Client: My target is a betaproteobacterial (S)-ureidoglycine aminohydrolase cupin domain-containing protein: MAPEIILIDSTEGHPPTRDQPRADRRVHGAPQRETWTLHEAGPMSAGIWTCEVGRWRIAFPAGRQEFFHVLQGRVRLHGPVGAVDVGPGQGAVIPPGFAGEFEVLEPVRKQFVLVDVNG

My starting nanobody is: QVQLVESGGGLVQAGGSLRLSCAASGNISKLKVMGWYRQTPGSQRELVATIQYEMYDYAGNTNYVDSVKGRFTISGDNAKNTVYLQMSSLKPEDTAVYYCNLKQYVPSLRRVYDYWGQGTQVTVSS

The predicted pose of the binder on its target:
Amino acid sequence: MAPEIILIDSTEGHPPTRDQPRADRRVHGAPQRETWTLHEAGPMSAGIWTCEVGRWRIAFPAGRQEFFHVLQGRVRLHGPVGAVDVGPGQGAVIPPGFAGEFEVLEPVRKQFVLVDVNG
Amino acid sequence: QVQLVESGGGLVQAGGSLRLSCAASGNISKLKVMGWYRQTPGSQRELVATIQYEMYDYAGNTNYVDSVKGRFTISGDNAKNTVYLQMSSLKPEDTAVYYCNLKQYVPSLRRVYDYWGQGTQVTVSS
Repeated sequence: MAPEIILIDSTEGHPPTRDQPRADRRVHGAPQRETWTLHEAGPMSAGIWTCEVGRWRIAFPAGRQEFFHVLQGRVRLHGPVGAVDVGPGQGAVIPPGFAGEFEVLEPVRKQFVLVDVNG
Repeated sequence: QVQLVESGGGLVQAGGSLRLSCAASGNISKLKVMGWYRQTPGSQRELVATIQYEMYDYAGNTNYVDSVKGRFTISGDNAKNTVYLQMSSLKPEDTAVYYCNLKQYVPSLRRVYDYWGQGTQVTVSS
């Protein structure tokens, strides 16, 4: 089968993977998160992610990074230097080795690319 | 083609311990749930424990059925696509066939697909 272009735009017709932040990492709330992995090849995954209002601690290993682009809602990434808000039409990178907090200020829908280079 | 291979089952006396292992091979996602289910004759498979690997919790997020909390520990090595179930304080009611399970999103099917191992027998004598 020849490779085809995969649109990262629709979740119609299929249930997501659902989860919540681990209880010991929650700062506020217990937000439901939904992930549609629409493509995965080698080190790269791409898809759609949604999340309710909440805040939790995150830590990426050296081999993981994420690019995301917000379609709806608003998030705040809290790092060692300060916080960065990302709203509709904006993108951001959570870099390898980042440790901080992910906060959802308004229910969010985002496109993501996740890269894992250490298998 | 995803394959799951379990090992570590056997016969053990009540109060004893066993460690199950499951290795997955083939096209394995980094965003997946691996875990263990068990089945007694005449019953449906029931959840025992899972470990979920998702974008923000690198170590994996574990979950257990109430009847095994404090006695069983699931752990994994996501780089090797391998999970373990350390079972301690075993009781006769833990006797079952234990199945490794992997759930991952399959983009072409636009759904989560379940993969199962062949099962390994655990027998706990009184």

How does it sit, numbering each chain sequentially rather than by an antibody scheme?

Consultant: Every structure and outcome here is computed, with no experimental backing. In the binder's CDR2, Y56 nestles among target W49, I58, F60 and F102 and hydrogen-bonds to E66 and K110. Beside it, M55 touches target W49 and F112, while E54 and D57 form salt bridges with target R33 and R25, respectively. CDR1 meets target E40, L114 and D116, and CDR3 lies against H14, T37 and L38. This design is the current lead.

Client: Is Y56W with Y58K an upgrade?

Consultant: No, a large predicted downgrade. The tyrosines filled the target's W49 pocket and leaned on its P61, respectively. The variant cannot be placed reliably, so there are no new contacts to explain the loss.

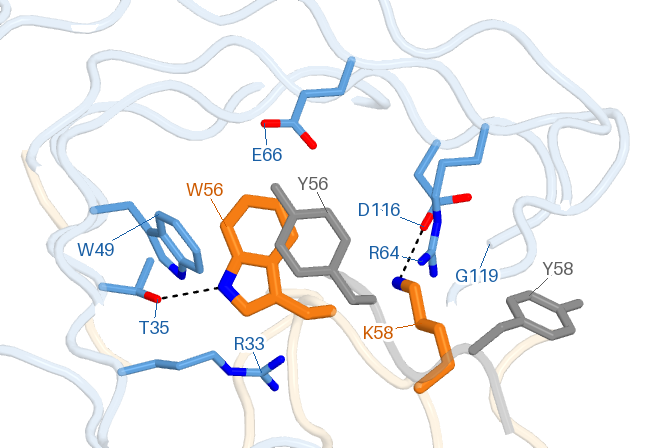
Y56W and Y58K near target W49, R64 and E66, with old side chains gray, new ones orange and target residues blue. The close-ups each come from a single predicted structure, whose polar contacts are dashed; the description keeps to bonds found in a majority of the models.

Client: Is the Y105W, R110M variant worse at binding than the current lead?

Consultant: No, they're predicted to be comparable. In CDR3, Y105 touched target T37; tryptophan also reaches H14, W36 and L38 and hydrogen-bonds to T37's backbone. Binder M110 stays against target H14, adding a backbone hydrogen bond. The broader contact brings no clear gain, so neither mutation is kept.

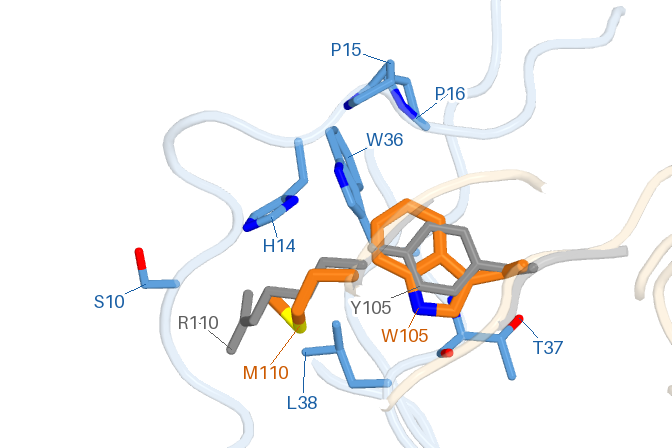
Y105W and R110M near target H14, W36, T37 and L38.

Client: Is Y56K with Y58L deleterious to binding?

Consultant: Yes, severely so in the prediction, and no dependable pose emerges. Lysine may be a poor substitute for a ring that sat among nonpolar residues and beside target K110, but the change facing P61 could also contribute.

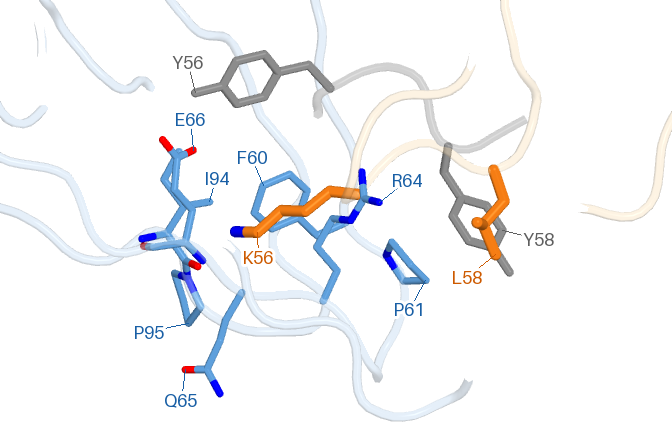
Y56K and Y58L overlaid on the earlier pose, near target F60, P61 and E66.

Client: Would K30E with D57Y raise or lower binding?

Consultant: Lower it sharply, the prediction says, leaving the placement uncertain. Binder K30 lay against target D116, and D57 paired with target R25. Putting an acid near D116 while removing one near R25 plausibly spoils the charge match.

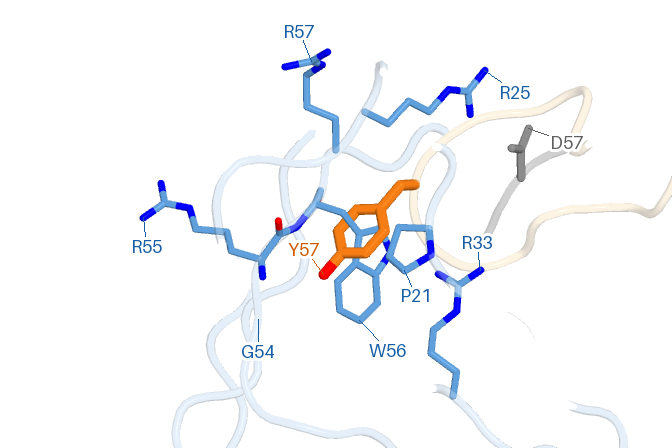
D57Y overlaid on the earlier pose, near target R25, R33 and W56.

Client: Is Y56L with D57W an upgrade?

Consultant: No, a steep computed downgrade, without a trustworthy pose. Leucine cannot make tyrosine's hydrogen bonds to target E66 and K110, and tryptophan cannot form the salt bridge to R25. Either loss might matter.

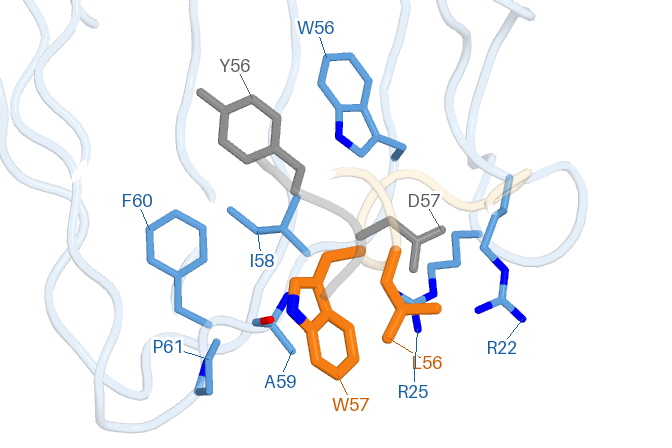
Y56L and D57W overlaid on the earlier pose, near target R22, R25 and F60.

Client: Is the M55W, L109H variant worse than the current lead?

Consultant: No, their modelled binding is similar. Binder residue 55 trades target W49 and F112 for S45 and L114, keeping its backbone hydrogen bond to R64, while binder L31 loses L114. These exchanges may balance out. CDR3 residue 109 makes no lasting contact either way, and neither mutation is kept.

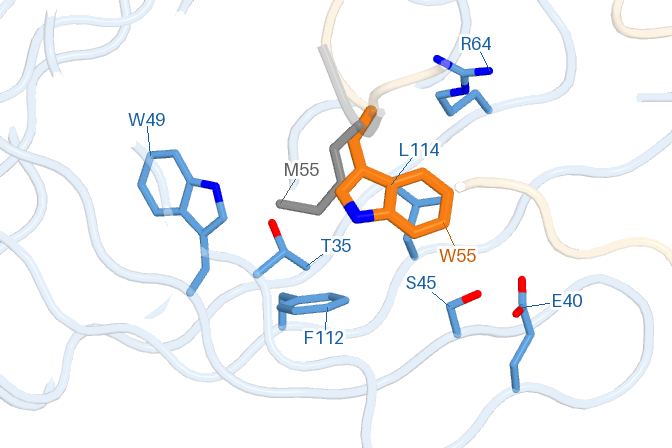
M55W near target S45, W49, F112 and L114.

Client: Is Y56L with L109F deleterious?

Consultant: Yes, it is predicted to be. Leucine still touches target W49, F60 and F102, but loses I58 and the hydrogen bonds to E66 and K110. Since binder F109 stays off the interface, I suspect that a smaller, purely nonpolar group satisfies only part of this pocket.

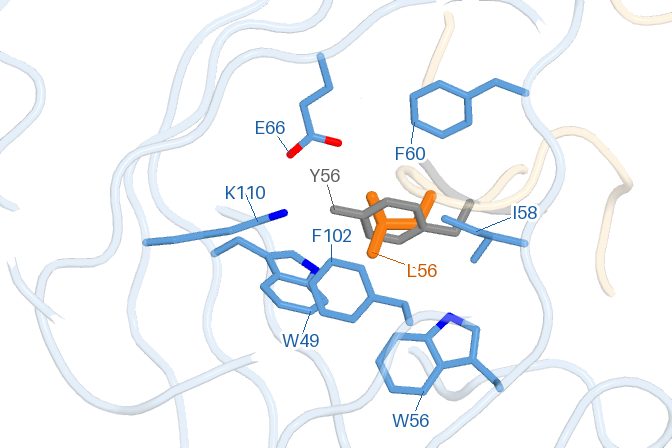
Y56L among target W49, F60, E66, F102 and K110.

Client: Would S29G with R110L raise or lower binding?

Consultant: Lower it, according to the prediction. Glycine removes the CDR1 hydroxyl, and the hydrogen bond to target E40 dwindles to a glancing contact. Leucine rests on target H14 as arginine did. That points toward S29G, without isolating it.

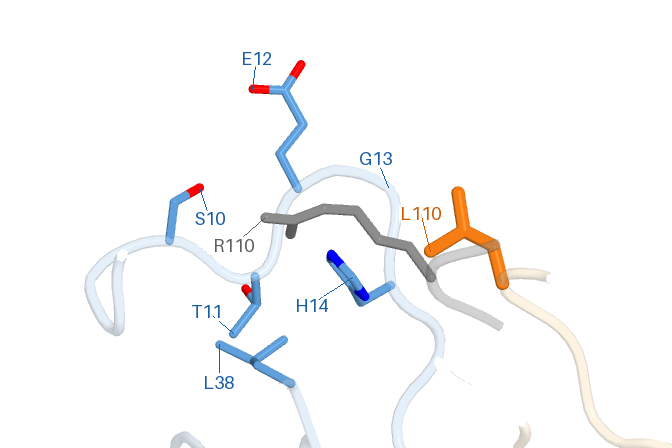
R110L near target S10, H14 and L38.

Client: Is Y56D with Y58D an upgrade?

Consultant: No, more of a predicted sidegrade. Binder D56 gives up most of the pocket but forms a salt bridge with target R33 and hydrogen bonds with target W56 and the A59 backbone. Binder D58 keeps target P61 and pairs with R64, though close to the like-charged D116. Polar contacts apparently can compensate for the rings. The starting design remains the current lead.

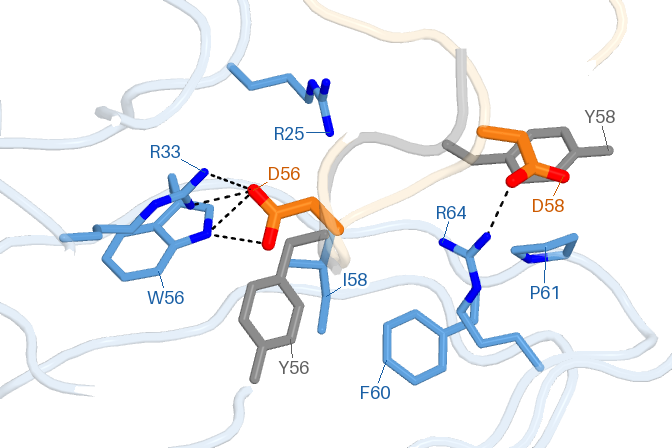
Y56D and Y58D near target R33, W56, P61 and R64.

Client: Is the Y56R, Y58Q variant worse at binding?

Consultant: Yes, far worse as modelled, with no settled pose. Unlike the aspartates, neither replacement can form salt bridges with the target's arginines, so perhaps nothing offsets the lost tyrosine contacts.

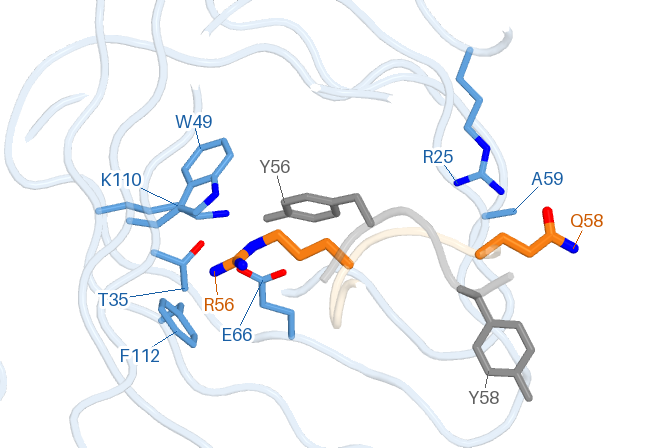
Y56R and Y58Q near target R25, W49, E66 and K110.

Client: Is S29G with Y105I deleterious?

Consultant: Yes, strongly so by prediction. It removes both the hydroxyl that bonded to target E40 and the ring against T37. Loosening CDR1 and CDR3 together may be too much, but the pose is too uncertain to tell.

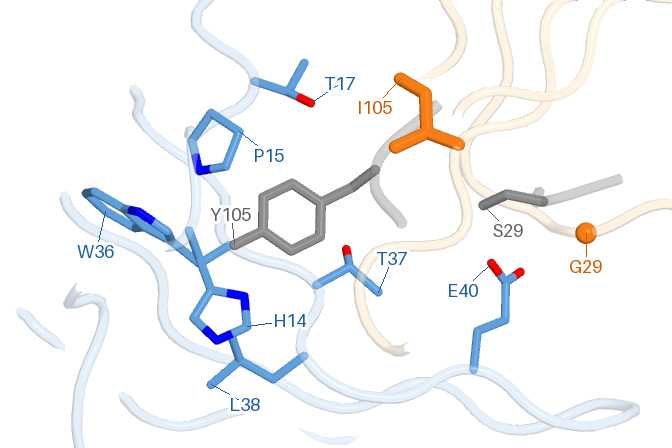
Y105I and S29G near target W36, T37 and E40.

Client: Would Q52M with D57E raise or lower binding?

Consultant: Raise it, the prediction suggests. In CDR2, M52 lies against target D19, replacing glutamine's hydrogen bond. E57 keeps the salt bridge to target R25 and adds one to R22, probably through glutamate's longer reach. The credit cannot be divided, and both mutations enter the current lead.

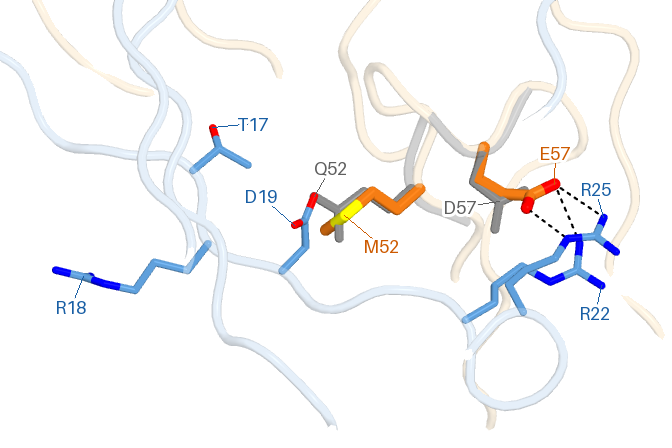
D57E and Q52M near target D19, R22 and R25.

Client: Is S29G with Y58F an upgrade?

Consultant: No, a major predicted downgrade, with no reliable placement. Glycine again removes the side chain that bonded to target E40, while phenylalanine retains the ring that met P61. The earlier contacts don't explain a drop this large.

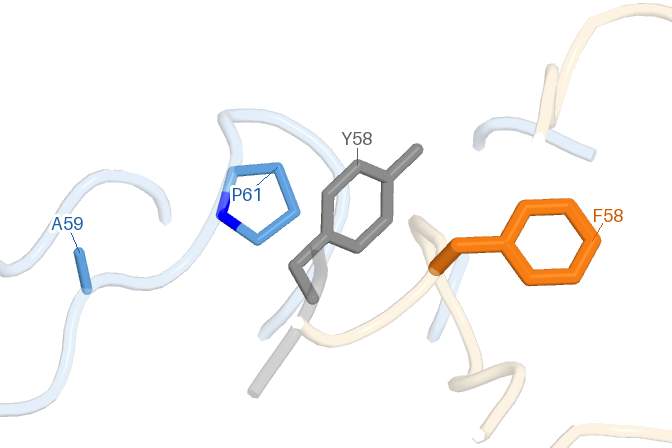
Y58F overlaid on the earlier pose, near target A59 and P61.

Client: Is the Y58P, V112P variant worse than the current lead?

Consultant: No, it's predicted to be better. Binder P58 still rests on target P61. In CDR3, P112 meets target P15 and P16, where valine had no stable contact, and binder M55 gains target L114. Prolines restrict the backbone, so either might also steady its loop. Both are carried forward.

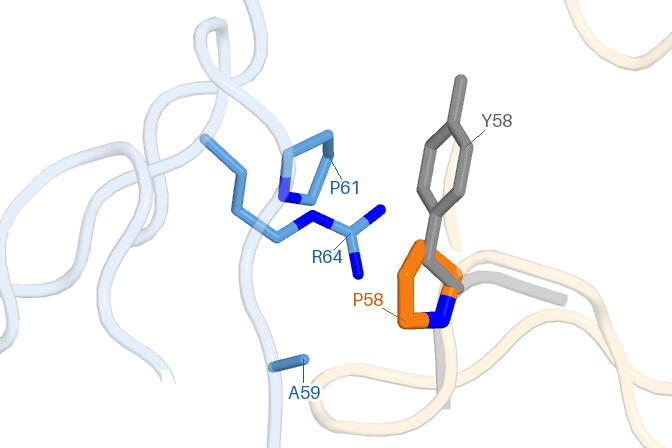
Y58P near target A59, P61 and R64.

Client: Is K30T with Y56N deleterious?

Consultant: Yes, computed binding falls a long way. Asparagine touches target W56 and I58 and hydrogen-bonds to the former, but loses W49, F60, F102, E66 and K110. Binder T30 hydrogen-bonds to target D116 but loses the backbone bond to E40. An underfilled pocket without compensating salt bridges is a plausible cause, though K30T may share the blame.

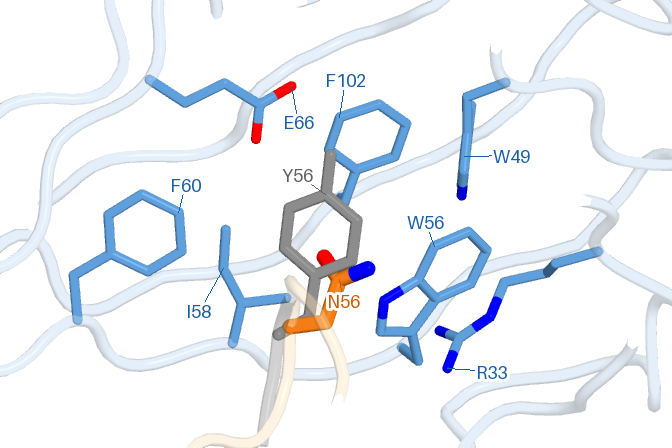
Y56N among target W49, W56, I58, F60 and E66.

Client: Would E54D with S108E raise or lower binding?

Consultant: It is expected to raise it, and both join the current lead. Like glutamate, binder D54 pairs with target R33, makes a backbone hydrogen bond to R64 and sits near the like-charged D19. CDR3 residue 108 has no persistent contact before or after. The contacts leave this gain unexplained.

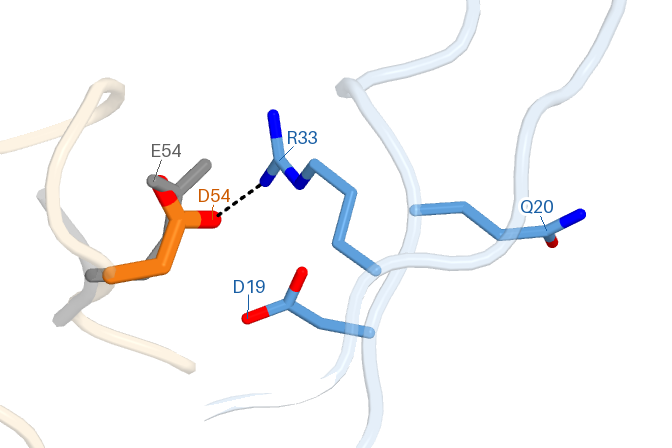
E54D near target D19, Q20 and R33.

Client: Is Y105R with P107D an upgrade?

Consultant: No, a large modelled downgrade. Binder residue 105 leaves target W36 and T37 for P15. Residue 107 keeps target L38, loses H39 and hydrogen-bonds to H14 and the T37 backbone. Binder R110 and R111 lose their contacts, suggesting a CDR3 rearrangement that costs more than the new bonds return.

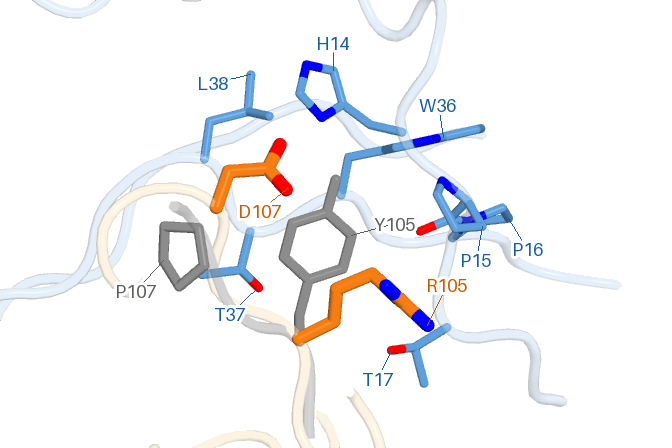
Y105R and P107D near target H14, P15, T37 and L38.

Client: Is the P107A, R111E variant worse at binding?

Consultant: Yes, predicted to be worse. Alanine keeps target L38 and gains H14 and a backbone bond to T37, but loses H39. Glutamate loses arginine's contact with target P15, and binder Y105 shifts from target W36 and T37 to H14. CDR3 again seems better off in its previous seating, and the current lead stands.

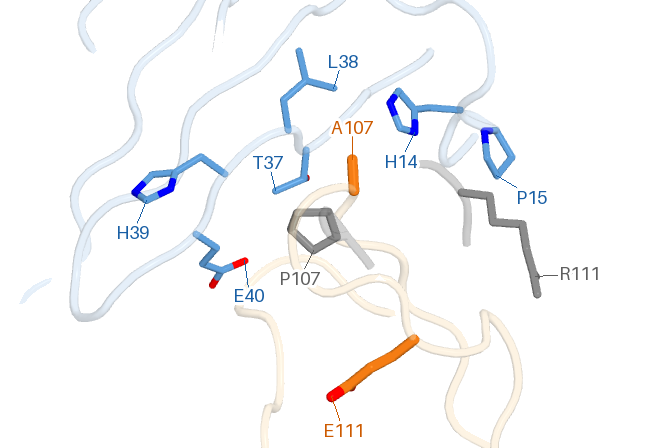
P107A and R111E near target H14, P15, L38 and H39.

Client: Which design is best overall?

Consultant: The one carrying Q52M, E54D, D57E, Y58P, S108E and V112P. It is predicted to bind far better than the start, with a confidently modelled interface: QVQLVESGGGLVQAGGSLRLSCAASGNISKLKVMGWYRQTPGSQRELVATIMYDMYEPAGNTNYVDSVKGRFTISGDNAKNTVYLQMSSLKPEDTAVYYCNLKQYVPELRRPYDYWGQGTQVTVSS

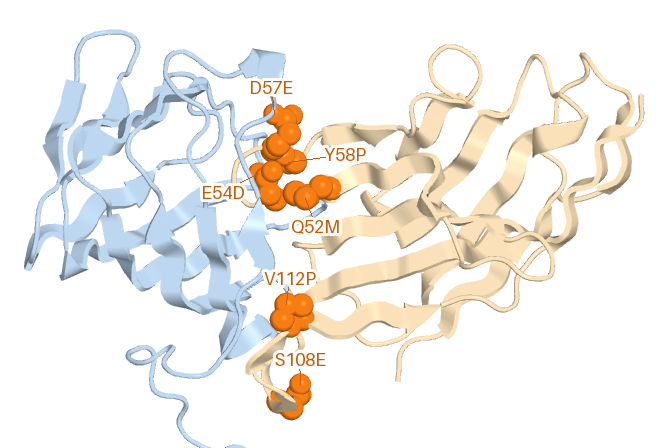
The final complex, with the target pale blue, the binder pale orange and mutated side chains as orange spheres.

Client: What does this target want from a binder?

Consultant: The predictions favor a CDR2 that combines packing with negative charge. Binder Y56 fills an aromatic pocket and bonds to target E66 and K110, with M55 providing nonpolar contact alongside. D54 and E57 face the target's R33, R22 and R25, M52 lies on its D19, and proline suffices against its P61. In CDR1, they favor keeping S29 and K30 by target E40 and D116. In CDR3, they favor an aromatic ring at 105, prolines at 107 and 112, and R111 against target P15.

They disfavor glycine at binder 29, aromatics at 57, and replacing Y56, which broke even only with aspartates at both 56 and 58. Because the mutations came in pairs, each single-position preference remains an inference.